# Mutating a minibinder against a thioredoxin-like protein from Winogradskyella

Target sequence: MKYHILSVLFCFIAISSFSQNVKWENNYAKAIESTRNTDKTLLLYFVDGEDSGTERKIKQEIFKADELKSLTKDFVVYKIDVNTKSRDSKYNERLISSYNYNRVFPSIKIAVVPSVYAPQLFTNFDDEGIKAFLDTLKKL

Starting binder: QKKKRLFGINIYREGNKAVVHVLDFDSDDEDSDVKFELDIKKPGIIKVKNKKAIVIAEITKKEVKVEVVDKDGLRLVAEKLLQ

Structure prediction before any mutation:
Amino acid sequence: MKYHILSVLFCFIAISSFSQNVKWENNYAKAIESTRNTDKTLLLYFVDGEDSGTERKIKQEIFKADELKSLTKDFVVYKIDVNTKSRDSKYNERLISSYNYNRVFPSIKIAVVPSVYAPQLFTNFDDEGIKAFLDTLKKL
Amino acid sequence: QKKKRLFGINIYREGNKAVVHVLDFDSDDEDSDVKFELDIKKPGIIKVKNKKAIVIAEITKKEVKVEVVDKDGLRLVAEKLLQ
Repeated sequence: MKYHILSVLFCFIAISSFSQNVKWENNYAKAIESTRNTDKTLLLYFVDGEDSGTERKIKQEIFKADELKSLTKDFVVYKIDVNTKSRDSKYNERLISSYNYNRVFPSIKIAVVPSVYAPQLFTNFDDEGIKAFLDTLKKL
Repeated sequence: QKKKRLFGINIYREGNKAVVHVLDFDSDDEDSDVKFELDIKKPGIIKVKNKKAIVIAEITKKEVKVEVVDKDGLRLVAEKLLQ
């Protein structure tokens, strides 16, 4: 009995890995098509490529958070790393000049929403800032 | 429904002006964007268009409301400006 429970749990974990409500895209065209074709919310994640404490906090407390995974909404995350060369550099510079013109890193823009609101760029990721960001995602 | 062109809408304040920027995600060309400024002290409706979309901005004392219209859809955005 216990070995069958462990086998079922292993299969469940593997299935969950393929069905997450957050889809990471590192290709601009794919990020846009994923957003358009699936009516998902587009998040632009601006980083400078350093493994800072804030980037680790965002990864753990936003993108891997159970609170985000429990939402019935789906998200596309397009990561823009300003210190890494990209084929999409022309698009990436345009997004920075449009949404992150003060060049704050790390930061997150909720860029495409089905809602009436266009939230401002998120630049505060202390506990209150993370709560505010997650609360905003819930209201979309 | 037909495939929608994907737009990003950003509304921010610079002093007595509201800046409206409609970004066309399907283009890498800044000339495809619709960008204009509004005087927040002059309520009214402004319509700006390019080849791909019509942008309608309504200014009241409390808020700027922006609508993007193309031939297949409408996207509605509202942001309040405090005076």

All structures and binding outcomes here were predicted by computer, not measured.

## Ile11Pro, Leu76Ile and Ala78Leu

Binder Ile11 and Ala78 made backbone hydrogen bonds to target Gln120 and Val116, respectively, while Leu76 grazed target Ser115 and Val116. The mutations appeared to leave predicted binding about the same, so the starting design remained the running best. Pro11 kept its bond, Ile76 had no lasting contact, and Leu78 traded its bond for packing against target Val116, perhaps an even exchange.

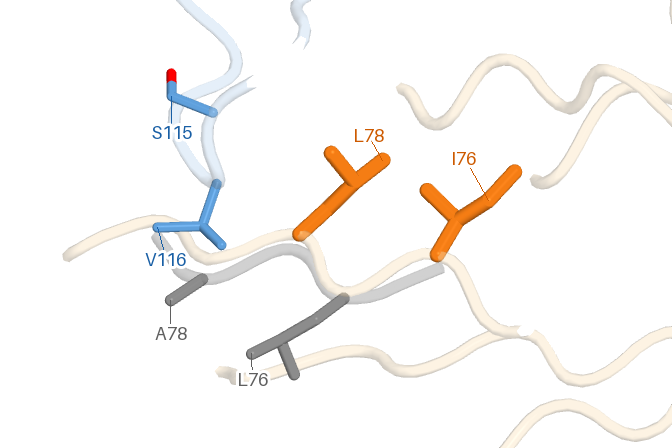
Ala78Leu and Leu76Ile near target Ser115 and Val116, with the old binder overlaid on the new pose, old side chains gray, new ones orange and target residues blue. The close-ups each come from a single predicted structure, whose polar contacts are dashed; the text goes by what most predictions agree on, which may be fewer bonds.

## Tyr12Arg, Ser32Ala and Glu79Lys

Binder Tyr12 brushed target Tyr101 and Gln120, Ser32 grazed target Arg94, and Glu79 hydrogen-bonded to target Gln120. This variant was predicted to bind better and became the running best. Arg12 and Lys79 lay against target Tyr101 and Tyr117, respectively, Ala32 made no lasting contact, and binder His21 gained a hydrogen bond to target Ser98. Long, positive side chains suit aromatic rings, a plausible explanation, although no mutation was isolated.

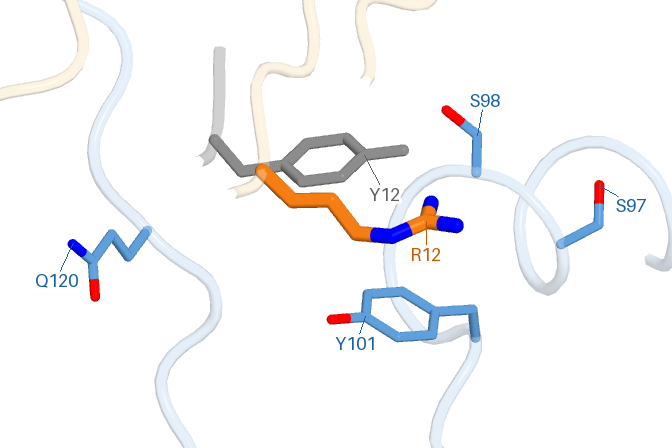
Tyr12Arg with target Ser97, Ser98, Tyr101 and Gln120.

## Lys4Leu, Asp26Glu and Val77Ala

Target Arg36 formed a backbone hydrogen bond with binder Lys4 and a salt bridge with binder Asp26, while Val77 skimmed target Val116. If tested, the variant was expected to fall behind the running best. Glu26 kept the bridge and Ala77 engaged target Val116 and Tyr117. However, Leu4 lost its contact and binder Phe25 stopped packing against target Tyr28, possibly outweighing those gains.

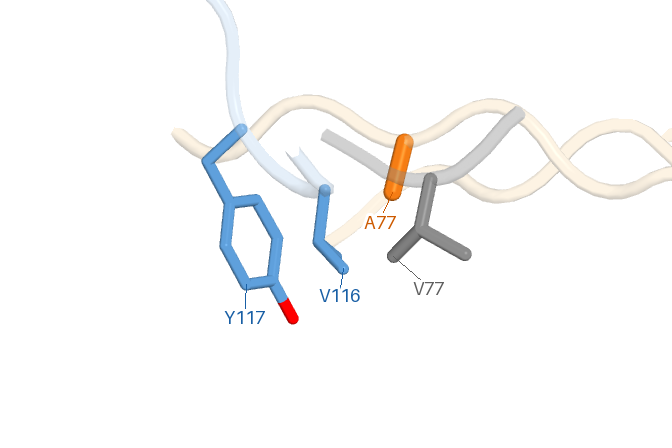
Val77Ala with target Val116 and Tyr117.

## Gly8Leu, Arg12Met and Val77Leu

Binder Gly8 lightly touched target Tyr99 and Ala111, Arg12 rested on target Tyr101, and Val77 grazed target Val116. The predicted outcome was a large loss of affinity. Leu8 engaged both of glycine's neighbours, Met12 still met target Tyr101, and Leu77 made only glancing contacts. These contacts did not explain the loss.

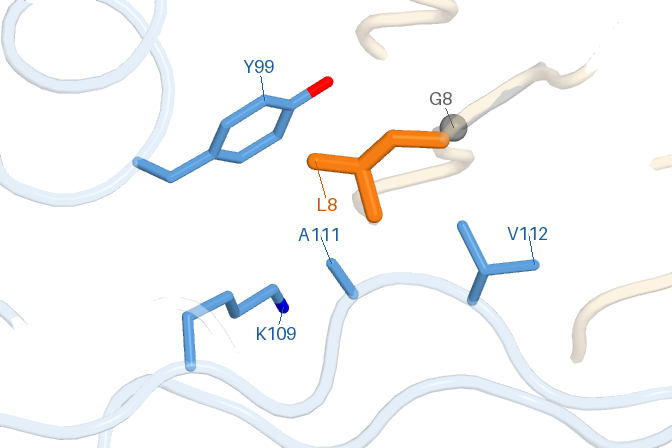
Gly8Leu with target Tyr99, Lys109, Ala111 and Val112.

## Ile9Phe

Binder Ile9 brushed target Tyr99 and Ala118. Following Ile9Phe, the target was predicted to be bound about as well as by the running best, which stayed unchanged. Phe9 hydrogen-bonded to target Tyr99 through its backbone, suggesting that the ring added little.

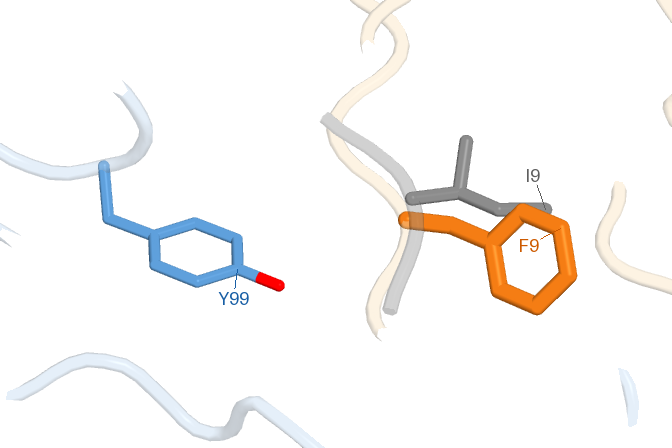
Ile9Phe with target Tyr99.

## Lys4Tyr, Ile9Leu and Leu23Ile

Binder Lys4 bonded to target Arg36, Ile9 grazed target Tyr99 and Ala118, and Leu23 lay against target Ser98 and Tyr99. The mutations appeared to have no effect on modelled binding and were not kept. Tyr4 and Ile23 preserved the old contacts, which may explain the tie, although Leu9 added a backbone bond to target Tyr99.

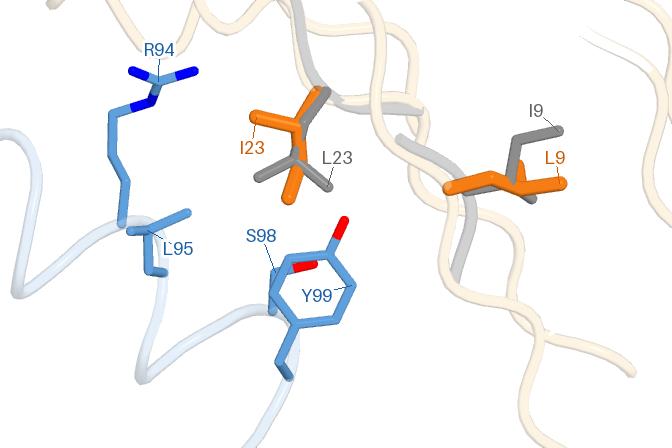
Leu23Ile and Ile9Leu with target Arg94, Leu95, Ser98 and Tyr99.

## Ala78Gln

In the running best, Ala78 on the binder's seventh strand only skimmed target Val116. This variant bound better in the prediction and was carried forward. Gln78 hydrogen-bonded to the backbone of target Ser115 and Ala118, and binder Glu63 gained a bond to target Tyr117. The amide probably secured this target loop in a way that a methyl group could not.

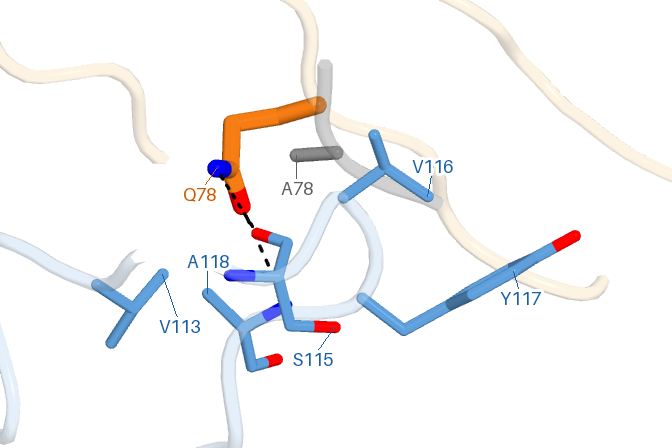
Ala78Gln with target Val113 and Ser115 through Ala118.

## Lys4Glu, Leu23Phe and Asp26Leu

Binder Lys4 and Asp26 held target Arg36, while Leu23 sat against target Leu95, Ser98 and Tyr99. In a test, this variant would be expected to trail the running best. Glu4 lost the backbone bond, Leu26 replaced the salt bridge with packing, and Phe23 shifted to target Arg94 and Leu95. Losing those polar contacts may have contributed.

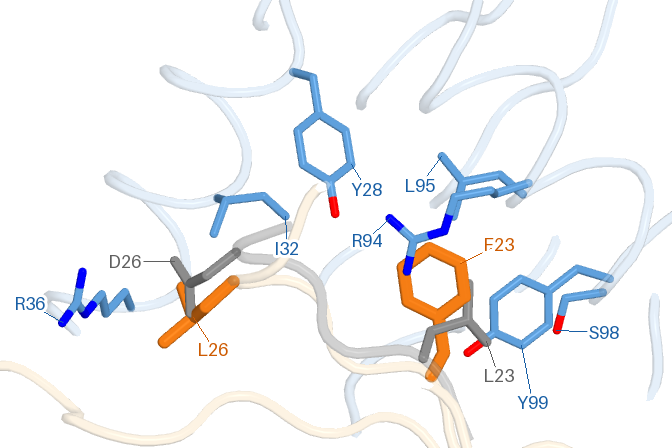
Leu23Phe and Asp26Leu with target residues including Arg36, Arg94, Leu95 and Tyr99.

## Arg12Tyr, Lys52Asn and Gln78Leu

Binder Arg12 met target Tyr101, Lys52 had no stable contact, and Gln78 bonded to the target backbone. The prediction was a large drop in affinity. Tyr12 kept its partner and Asn52 remained unengaged, while Leu78 merely rested on target Ala118. Binder Glu63 and Lys79 also lost contacts with that loop, suggesting that its hold had loosened.

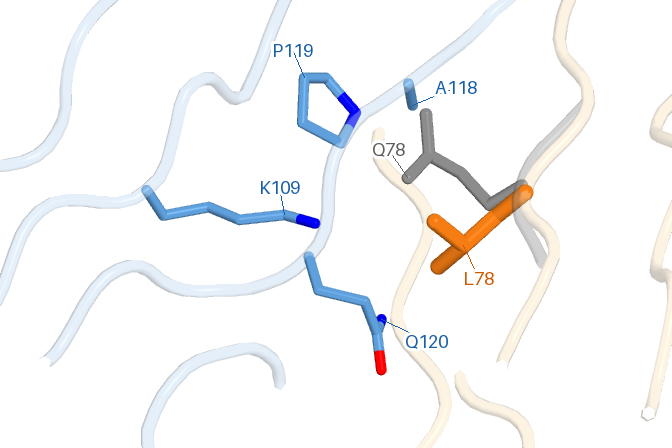
Gln78Leu with target Lys109 and Ala118 through Gln120, the old binder overlaid on the new pose.

## Gln83Asn

Gln83, the binder's last residue, made no lasting target contact. After its mutation, predicted binding matched that of the running best, which was retained. Asn83 was equally unengaged, the likely reason that shortening it mattered little.

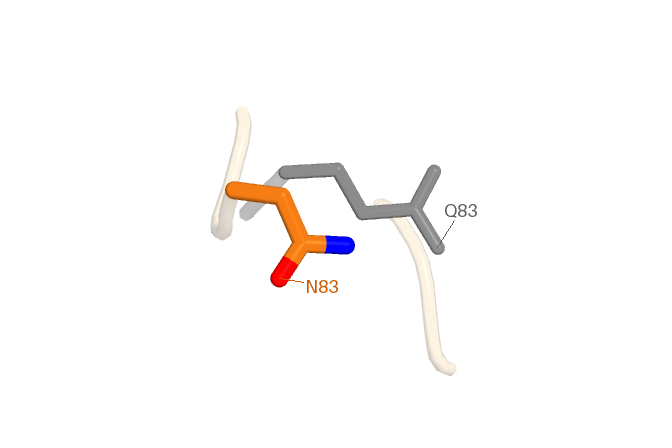
Gln83Asn, with no target residue near enough to draw.

## Gln78Glu

Binder Gln78 bonded to the backbone of target Ser115 and Ala118. Gln78Glu appeared to leave computed binding about the same and was not adopted. Glu78 formed a salt bridge with target Lys109 and a hydrogen bond with target Gln120. These probably offset the lost bonds, including those from binder Glu63 and Lys79.

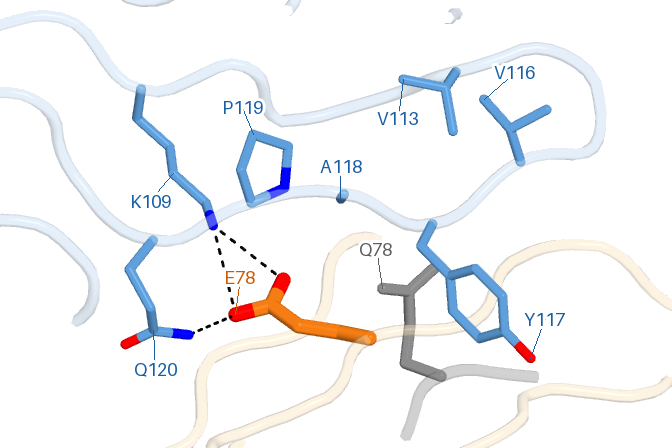
Gln78Glu with target Lys109, Val113 and Val116 through Gln120.

## Leu23Ile, Asp29Glu and Lys35Arg

Binder Leu23 touched target Leu95, Ser98 and Tyr99, Asp29 grazed target Arg94, and Lys35 lacked a stable partner. This variant was predicted to bind better and became the running best. Ile23 stayed on target Ser98 and Tyr99, Glu29 remained peripheral, and Arg35 hydrogen-bonded to target Ser97 and Ser98. Binder Asn10 also gained a bond to target Lys109, and Phe25 nestled against target Tyr28 and Leu42. Arginine's ability to donate several hydrogen bonds may have helped, but it was not tested alone.

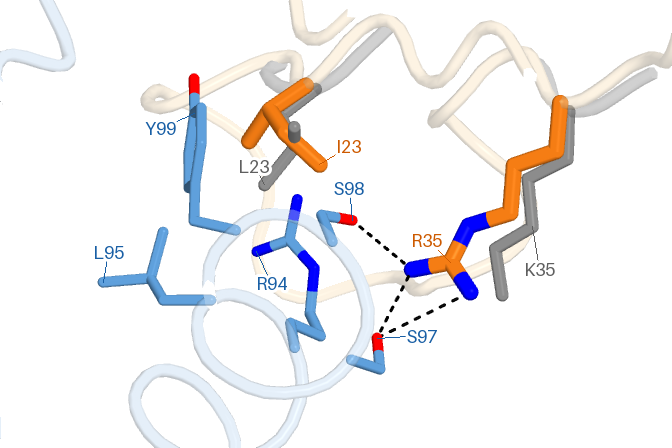
Leu23Ile and Lys35Arg with target Arg94, Leu95 and Ser97 through Tyr99.

## Gln78Tyr

Binder Gln78 still held the backbone of target Ser115 and Ala118. If tested, Gln78Tyr was expected to finish far behind the running best. Tyr78 leaned on target Ala118 without those bonds, and binder Arg35 and Glu63 lost theirs too. The bulky ring probably could not reproduce the amide's geometry and unsettled the wider interface.

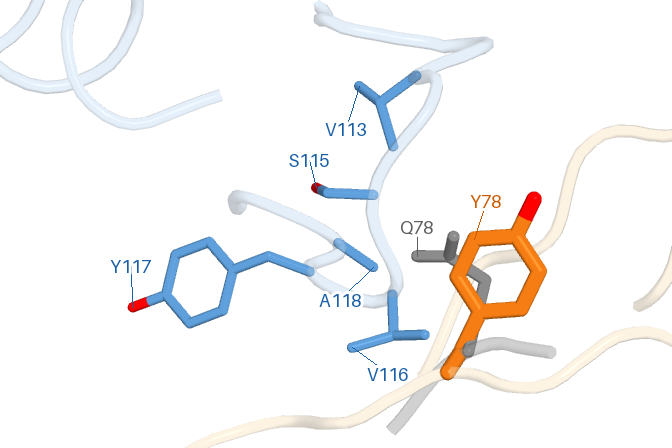
Gln78Tyr with target Val113 and Ser115 through Ala118.

## Lys3Arg, His21Pro and Ala57Leu

Binder Lys3 lay against the like-charged target Arg36, His21 hydrogen-bonded to target Ser98, and Ala57 had no lasting contact. The computed outcome was a steep loss of affinity. Arg3 only brushed its partner, Pro21 lost the hydrogen bond, Leu57 stayed unengaged, and binder Arg35 released both target serines. Proline, lacking a backbone NH, may have distorted the binder's second strand.

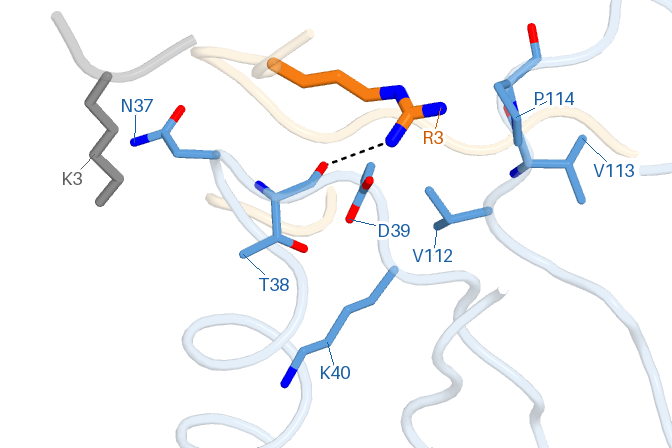
Lys3Arg with target Asn37 through Lys40 and Val112 through Pro114, the old binder overlaid on the new pose.

## Arg12Tyr, Gln78Leu and Lys79Glu

Binder Arg12 rested on target Tyr101, while Gln78 and Lys79 held the target loop from Ser115 to Ala118. Following these mutations, the target was predicted to be bound far worse than by the running best. Tyr12 kept its contact, Leu78 only skimmed the loop, and Glu79 turned to a salt bridge with target Lys109. That bridge apparently could not compensate for the bonds lost at the loop and from binder Arg35.

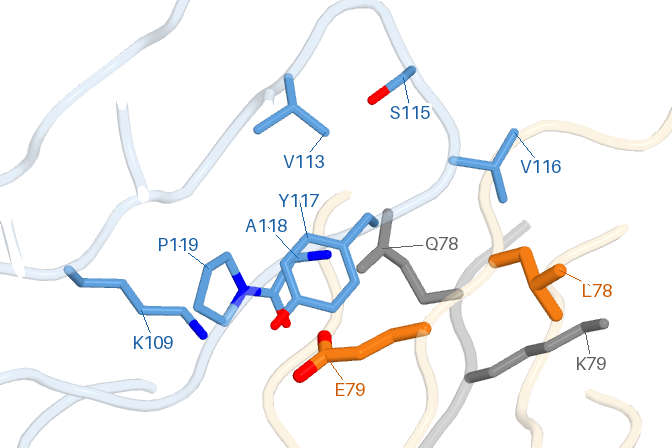
Gln78Leu and Lys79Glu with target Lys109, Val113 and Ser115 through Pro119.

## Lys3Glu, Arg35Tyr and Glu63Ala

Binder Lys3 sat beside target Arg36, Arg35 bonded to target Ser97 and Ser98, and Glu63 bonded to target Tyr117. The mutations appeared to impair predicted binding severely. Glu3 removed the like-charge pairing but formed no salt bridge, and neither Tyr35 nor Ala63 held the target. The missing hydrogen bonds were a likely cause.

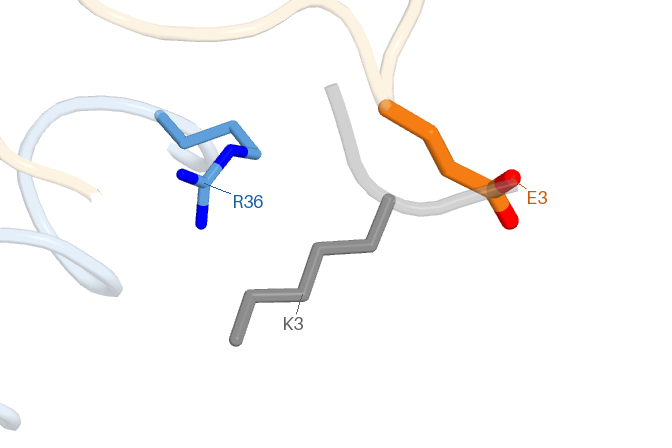
Lys3Glu with target Arg36.

## The final design

The overall best carried Tyr12Arg, Leu23Ile, Asp29Glu, Ser32Ala, Lys35Arg, Ala78Gln and Glu79Lys. It was predicted to bind far better than the start, with a confidently modelled interface.

Final binder: QKKKRLFGINIRREGNKAVVHVIDFDSDEEDADVRFELDIKKPGIIKVKNKKAIVIAEITKKEVKVEVVDKDGLRLVQKKLLQ

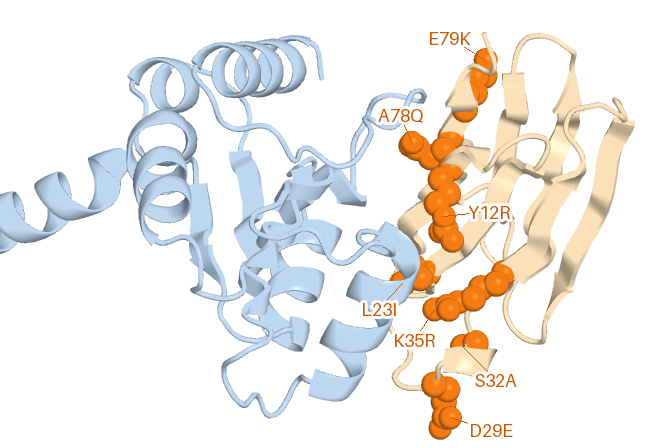
The final complex, with the target pale blue, the binder pale orange and side chains that differ from the start as orange spheres.

## What this target wants from a binder

The favored designs kept binder Leu6 and Phe25 on a hydrophobic target patch including Ile32 and Val112, with binder Asp26 and Asp33 pairing with target Arg36 and Arg94. Of these, only Asp26 was mutated, so their importance was inferred mainly from contacts.

The predictions favored a flexible polar side chain at binder position 78, either glutamine for the target backbone or glutamate for target Lys109. Evidence from combined mutations also favored long, positive residues at binder positions 12 and 79 against target tyrosines, leucine or isoleucine at 23, and hydrogen bonding from His21, Arg35 and Glu63.

The predictions argued against tyrosine at binder position 78 and, less directly, against replacing its glutamine with leucine, adding bulk at 8, placing proline at 21 or losing the backbone bond at 4. Extra hydrophobic contact was generally a poor substitute for a well-placed hydrogen bond.